# Fitting a nanobody to a YraN family protein

A tryptophan in a loop is the landmark of this site on a YraN family protein from Frisingicoccus sp. The binder is a 124-residue nanobody, changed here by one or two swaps at a time. Every complex is a computed model, and every binding outcome is a prediction rather than a measurement.

Target sequence: MSDPPTQFSDPFYLRRFPTDRRKIGKAYEMQAEKYLADKGYRILERNYCGSHGEIDRIARAADGTIVFVEVKARRTLGWGSGGEAVDSAKRRHIRLTARAYIYEKGLSFNGSFRFDVILFEKGQLIHIENAF

Starting nanobody: QVQLVESVGGLVQPGDSLRLSCAASGPISNIYATAWFRQVPGKEREFVSHITRDGDTYYADSVEGRFTISRDSAKRTVYLQMNTLAPEDTAAYYCAALEIRRDGPYILRASVSWGQGTLVTVSS

Modelled complex:
């Protein structure tokens, strides 16, 4: 038994029951990218691939911090009940991929780096800074 | 930014209880939820429990029924009561605060403040 979503006026709700999850995921990533650009971030990489995984966006914040961004669509707000923004295995892969990026670009590992999550949930874009 | 300080953890035996506290300082009025996470060496942090501003609680399956999260707003402190401890509960426990503010009609900005962590060891 399931209760379908009823977020009909939700501007970030693309489709209640998507038929192509890749297209839906790309749409959320583009919306997250527009949001980041509007907030003064400079996008450095899109879907950066390393041997351990992929990072949806890599950006530079206004203060110069390099930010590794994971974009997720979620049904509920919160940390628990499957509401963890990123599970532990995915977090590990993102951290390893971020280290690969830092090495590839010749950046100092003592530099300023941050891991953020952007959620799309119940008509809200939620930007979680320093998520993990 | 909110600052969080966890209580000293401890070494206990299986079946024992232990209570952790997380004291918050700074601008606590923006805290939407306070949570506990734990980390076993060599693994990523995992969610344990959270309590929202409204008092709603949630627990990871592995601790539900054994752990209780609570808040004393007057002391700006969140507690994690850990009962029936087992060796698999051995970890560094971290307090986290999720601050949320609205940044537009459909945009929320959140940030997470992390404590320094405290070690809980359950010996077998």
């Amino acid at each position: 038994m399931s209760d379908p979503p009823t977020q009909f006026s939700d501007p970030f709700y693309l489709r209640r029951f998507p038929t192509d999850r890749r297209k839906i995921g790309k749409a959320y990533e583009m919306q997250a990218e527009k949001y980041l650009a509007d907030k003064g971030y400079r996008i450095l990489e899109r879907n950066y691939c390393g041997s351990h995984g992929e990072i949806d966006r890599i950006a530079r914040a206004a203060d110069g911090t390099i930010v590794f961004v994971e974009v997720k669509a979620r049904r509920t707000l919160g940390w628990g009940s499957g509401g963890e923004a990123v599970d532990s295995a995915k977090r590990r892969h993102i951290r390893l991929t971020a280290r690969a990026y830092i090495y590839e670009k010749g950046l100092s590992f003592n530099g300023s780096f941050r891991f953020d999550v952007i959620l799309f949930e119940k008509g809200q874009l939620i930007h979680i800074e320093n998520a993990f | 930014q909110v600052q969080l300080v966890e209580s000293v953890g401890g070494l206990v035996q299986p079946g024992d209880s232990l209570r952790l506290s997380c004291a918050a300082s700074g601008p606590i009025s923006n805290i939407y939820a306070t949570a506990w996470f734990r980390q076993v060496p060599g693994k990523e942090r995992e969610f344990v429990s959270h309590i929202t501003r409204d008092g709603d609680t949630y627990y990871a399956d592995s601790v539900e029924g054994r752990f209780t999260i609570s808040r004393d707003s007057a002391k700006r402190t969140v507690y994690l009561q850990m009962n029936t401890l087992a060796p698999e509960d051995t970890a560094a426990y971290y307090c986290a605060a999720l601050e949320i503010r609205r940044d537009g009609p459909y945009i929320l900005r959140a940030s997470v403040s992390w404590g320094q962590g405290t070690l809980v060891t359950v010996s077998s």

Numbering is sequential along each chain and follows no antibody scheme. The target's tryptophan, Trp79, starts out against the binder's Ala35, Phe37, Phe47, His50, Ala96, Leu98 and Val112. The binder's third variable loop, CDR3, also pairs backbone to backbone with the target strand from Leu125 to Glu129. All swaps are in the binder, and each mutant is compared with the parent, the best design so far.

## Thr52 to Arg and Tyr106 to Arg

Q: Thr52 in CDR2 has no steady target contact, while Tyr106 in CDR3 pairs its backbone with target Leu125. How does making both arginine change binding?

A: It boosts predicted binding, and this mutant becomes the parent. Arg52 only grazes target Thr76, and Arg106 keeps the backbone bond. These contacts do not explain the gain, and neither swap can claim it alone.

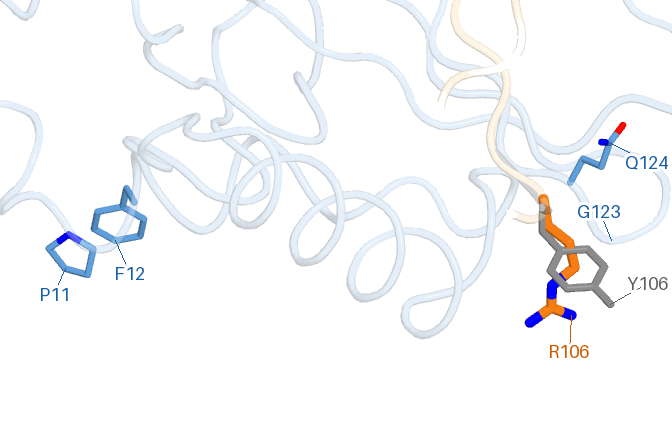
Tyr106 to Arg near target Pro11, Phe12, Gly123 and Gln124, with the old side chain gray, the new one orange and target residues blue. In every panel, a dashed line is a polar contact in that particular model; some don't hold up in repeat predictions, and the text doesn't count them.

## Ser111 to Phe

Q: Ser111 in CDR3 just brushes target Glu129. Is phenylalanine here harmful or helpful to the complex?

A: Very harmful, by prediction, so the parent stays. The mutant cannot be placed reliably on the target. A bulky, nonpolar ring probably makes a poor neighbor for a charged glutamate.

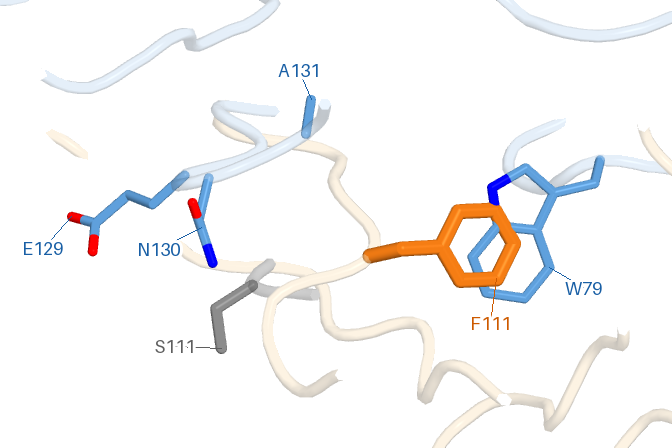
Ser111 to Phe, laid onto the parent's pose, with target Trp79, Glu129, Asn130 and Ala131.

## Ser111 to Arg

Q: Were the binder to trade that same serine beside target Glu129 for arginine, how would it fare?

A: Likely better than the parent, which it replaces. Arg111 lies against Glu129 and forms a salt bridge with it. A long, positive side chain appears to turn a glancing contact into a useful one.

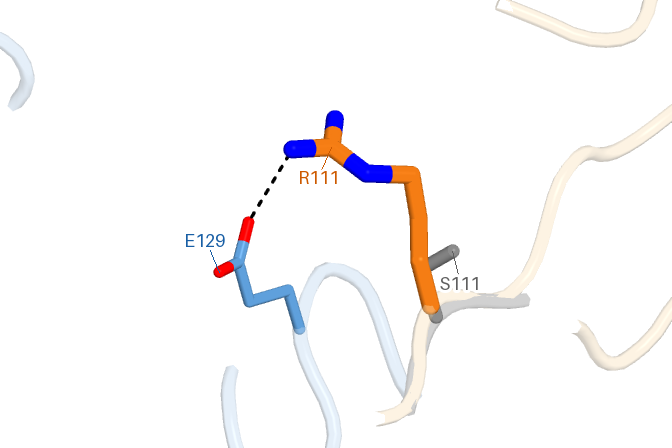
Ser111 to Arg beside target Glu129.

## Arg106 to Leu and Ile107 to Val

Q: Arg106 bonds through its backbone to target Leu125, and Ile107 rests on Tyr35 in a target helix. With leucine and valine swapped in, does the binder hold on any differently?

A: Yes, its modelled hold weakens, and both swaps are dropped. Those contacts survive, but binder Arg111 no longer packs against target Glu129. That loss, the missing charge at 106 or the smaller side chain at 107 could each contribute.

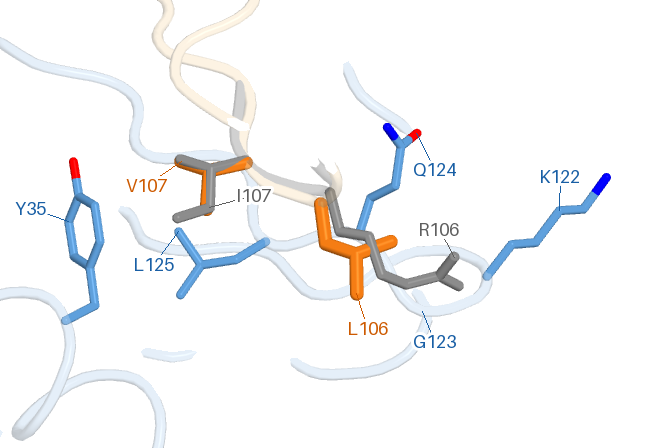
Arg106 to Leu and Ile107 to Val, with target Tyr35 and Lys122 through Leu125.

## Arg111 to Lys

Q: Arg111 has both close packing and a salt bridge with target Glu129. Briefly, what does lysine here do to binding?

A: It impairs predicted binding, so arginine stays. Lys111 hardly reaches Glu129. Positive charge alone seems insufficient, perhaps because the contact needs arginine's longer reach and flat guanidinium group.

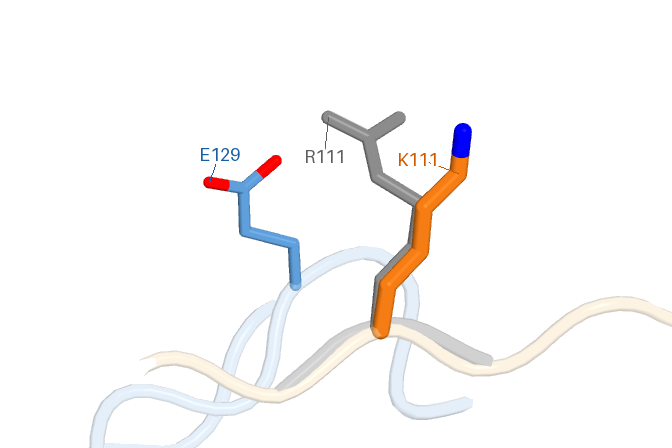
Arg111 to Lys beside target Glu129.

## Arg109 to His

Q: Arg109 in CDR3 hydrogen-bonds to target Tyr35 and forms a salt bridge with target Glu129, but sits near the target's positive Lys39. How does histidine change binding?

A: It leaves predicted binding about as is, and the parent stands. His109 leans on target His127 and Glu129, hydrogen-bonding to the latter. These contacts and less repulsion from Lys39 may offset the bonds lost.

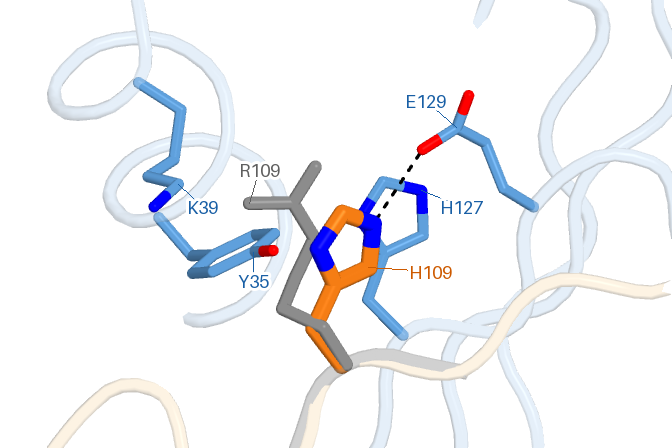
Arg109 to His among target Tyr35, Lys39, His127 and Glu129.

## Ala96 to Trp and Arg106 to Gln

Q: Ala96, at the base of CDR3, touches target Trp79, and Arg106 pairs with target Leu125. Is tryptophan at 96 with glutamine at 106 harmful or helpful?

A: Severely harmful in the model, and neither is kept. Gln106 preserves the backbone bond, but Trp96 merely skims target Gly83. Binder Ala35 and Phe37 lose Trp79, and binder Ile100 loses target Leu77, although binder Phe47 gains target Gly82. The new ring plausibly crowds the target's tryptophan, though the swap at 106 may share the blame.

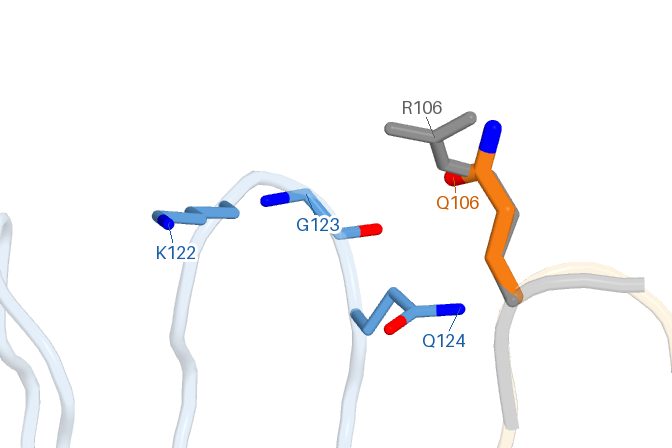
Arg106 to Gln near target Lys122, Gly123 and Gln124.

## Tyr59 to Phe and Arg109 to Asn

Q: Tyr59 in CDR2 makes no lasting target contact, while Arg109 bonds to target Tyr35 and Glu129. Were they phenylalanine and asparagine, how would the binder fare?

A: Likely on par with the parent, which is retained. Phe59 stays out of contact, and Asn109 hydrogen-bonds to Glu129. A neutral polar group seems to be enough at 109.

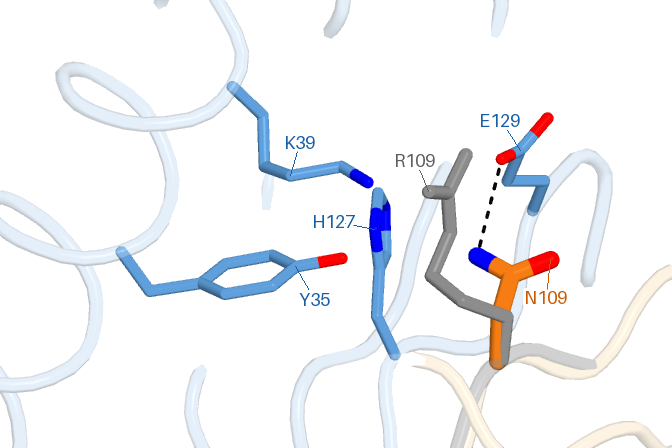
Arg109 to Asn among target Tyr35, Lys39, His127 and Glu129.

## Leu98 to Met and Leu108 to Ile

Q: In CDR3, Leu98 touches target Leu77 and Trp79, while Leu108 lies against target Gln124 and Ile126. If we swap in methionine at 98 and isoleucine at 108, does the hold change?

A: Yes, this mutant is predicted to hold on better and becomes the parent. Met98 keeps both partners. Ile108 gives up Gln124 but retains Ile126 and the backbone bonds to target Leu125 and His127. Flexible methionine may fit the loop more snugly, and beta-branched isoleucine may steady the paired strand, but their effects cannot be separated.

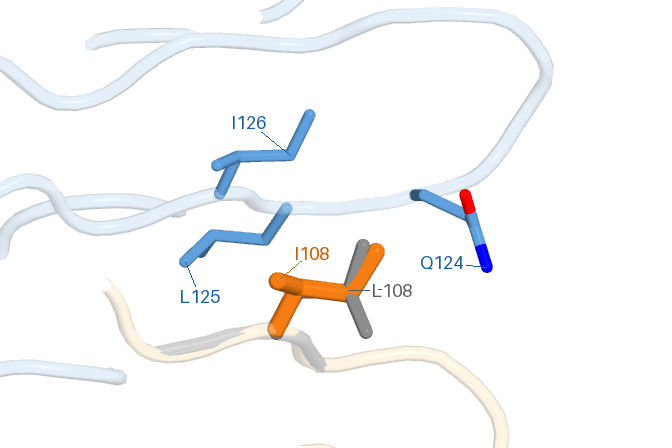
Leu108 to Ile alongside target Gln124, Leu125 and Ile126.

## Ile108 to Tyr

Q: Ile108 pairs with the target strand and rests its side chain on Ile126 there. Briefly, what does tyrosine do to binding?

A: It impairs modelled binding, so isoleucine remains. Tyr108 keeps those contacts and adds target Gln124. Binder Arg106 and Arg109 gain packing on target Gln124 and Glu129 respectively, while Arg109 loses its bond to target Tyr35. The contacts give no clear explanation, but a compact, branched side chain may suit this strand better.

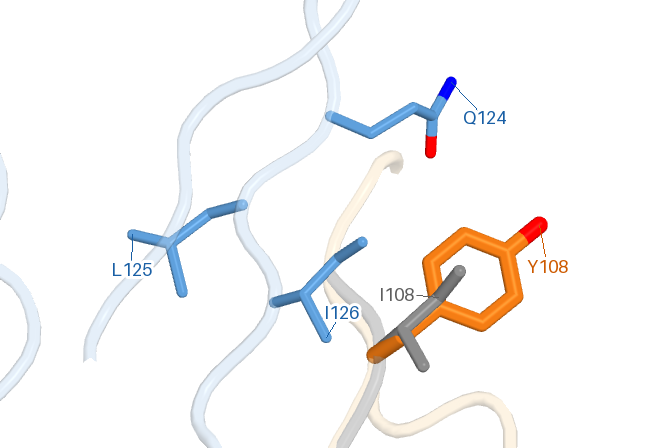
Ile108 to Tyr alongside target Gln124, Leu125 and Ile126.

## Tyr32 to Val and Pro105 to Lys

Q: Tyr32 in CDR1 sits against target Leu77, and Pro105 in CDR3 grazes target Gln124. How do valine at 32 and lysine at 105 change binding?

A: They erode predicted binding and are discarded. Val32 loses Leu77, while Lys105 still only brushes Gln124. The cost may come from lost nonpolar contact, a floppier loop without proline, or both.

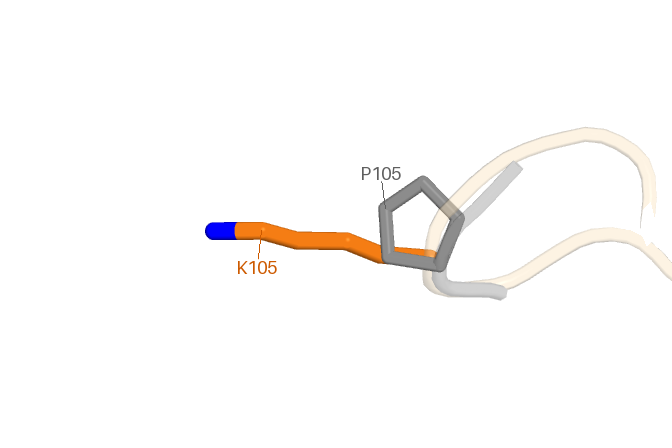
Pro105 to Lys, with no target residue close enough to be drawn.

## Thr34 to Asn and Ile100 to Phe

Q: Thr34 in CDR1 lightly touches target Trp79, and Ile100 in CDR3 skims target Leu77. Is asparagine at 34 with phenylalanine at 100 harmful or helpful?

A: Harmful, the prediction says, so the parent continues. Asn34 keeps its faint contact and Phe100 finds no steady partner, while binder Tyr58 gains a hydrogen bond to target Ser81. These small shifts leave the decline unexplained.

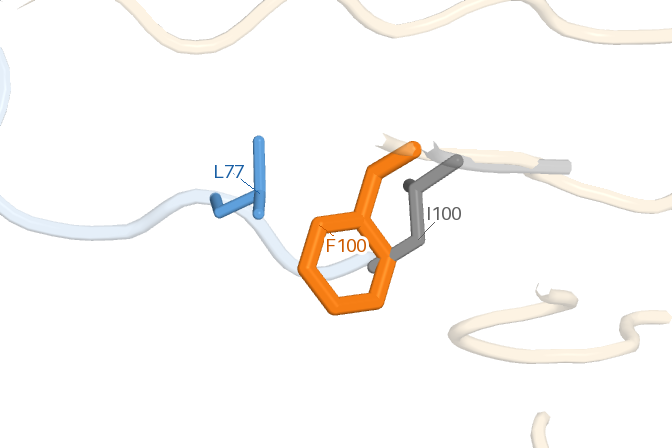
Ile100 to Phe near target Leu77.

## Tyr32 to Ile and Arg111 to Asp

Q: Tyr32 contacts target Leu77, and Arg111 forms its salt bridge with target Glu129. Were the binder to carry isoleucine and aspartate there, how would it fare?

A: Likely far worse than the parent, so neither swap is kept. Ile32 still reaches Leu77, but Asp111 puts a negative charge beside Glu129. Binder Met98 gains target Gly78, and binder Arg109 loses its bond to target Tyr35. Trading attraction for repulsion is the probable cause, though Ile32 may contribute.

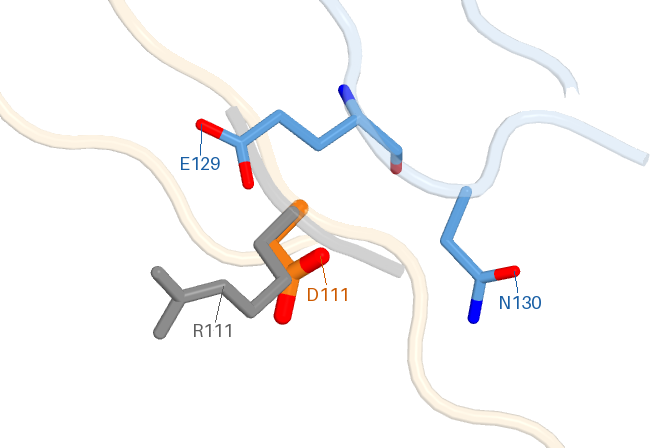
Arg111 to Asp near target Glu129 and Asn130.

## Ala33 to Ile and Arg109 to His

Q: Ala33 in CDR1 touches target Trp79, and Arg109 bonds to target Tyr35 and Glu129. With isoleucine and histidine swapped in, does the binder hold on any differently?

A: Not really. The computed hold is about the same, and the parent stays. Ile33 still meets Trp79, although binder His50 stops packing there, so one contact may compensate for another. His109 again lies against target His127 and hydrogen-bonds to Glu129.

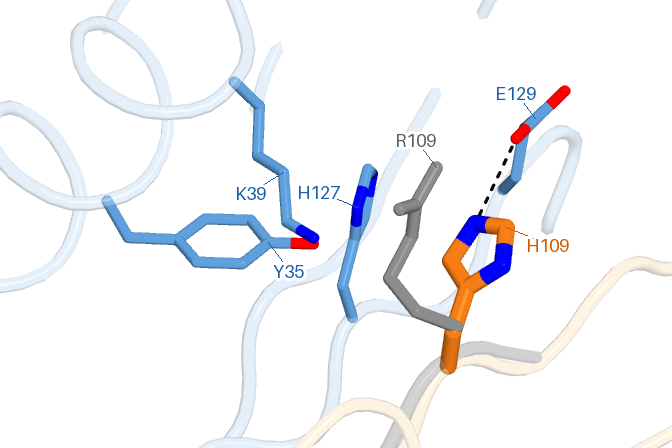
Arg109 to His with target Tyr35, Lys39, His127 and Glu129.

## His50 to Gln and Tyr58 to Gly

Q: In CDR2, His50 rests on target Trp79 and hydrogen-bonds to its backbone, while Tyr58 covers target Gly80 and Ser81. Briefly, what do glutamine at 50 and glycine at 58 do to binding?

A: They have little predicted effect and are not carried forward. Gln50 reproduces both of histidine's contacts, while Gly58 has no steady partner. The tyrosine ring appears dispensable, at least alongside Gln50.

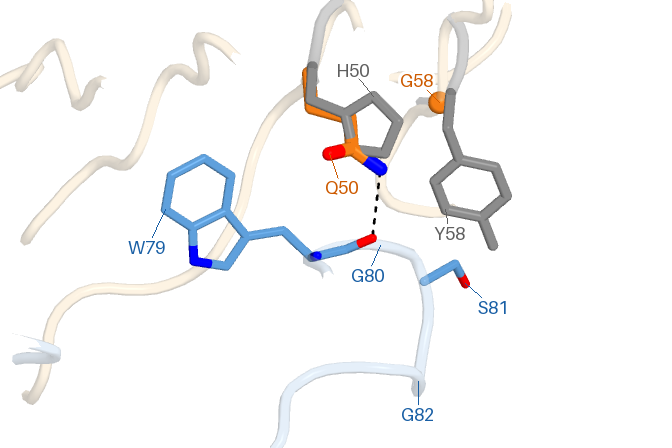
His50 to Gln and Tyr58 to Gly beside target Trp79, Gly80, Ser81 and Gly82.

## The resulting design

The best design combines Thr52 to Arg, Leu98 to Met, Tyr106 to Arg, Leu108 to Ile and Ser111 to Arg. It is predicted to bind far better than the starting nanobody, and its interface is modelled with confidence.

Final sequence: QVQLVESVGGLVQPGDSLRLSCAASGPISNIYATAWFRQVPGKEREFVSHIRRDGDTYYADSVEGRFTISRDSAKRTVYLQMNTLAPEDTAAYYCAAMEIRRDGPRIIRARVSWGQGTLVTVSS

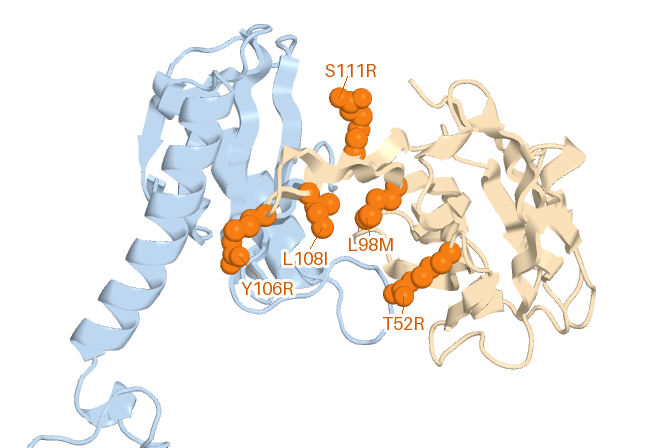
The whole final complex, with the target pale blue, the binder pale orange and side chains that differ from the start as orange spheres.

## What this target wants from a binder

The predictions favor a largely nonpolar pocket with room for target Trp79. The binder builds it from alanines at 33, 35 and 96, together with Phe37, Phe47, His50, Met98 and Val112, while its Tyr32 and Met98 cover target Leu77. A mutant with isoleucine at 33 is tolerated, but great bulk at 96 looks best avoided.

They also favor a CDR3 that pairs with the target strand through the backbones of binder residues 106, 108, 110 and 112. Isoleucine is preferred to tyrosine at 108. Arginine at 52 and 106 and methionine at 98 belong to the best design, though their support comes only from paired swaps.

The clearest predicted preference is arginine at binder position 111, facing target Glu129. Lysine falls short there, and phenylalanine and probably any negative charge should be avoided. Binder position 109 meets the same glutamate but is more forgiving, with arginine, histidine and asparagine each supplying a polar contact at similar predicted binding.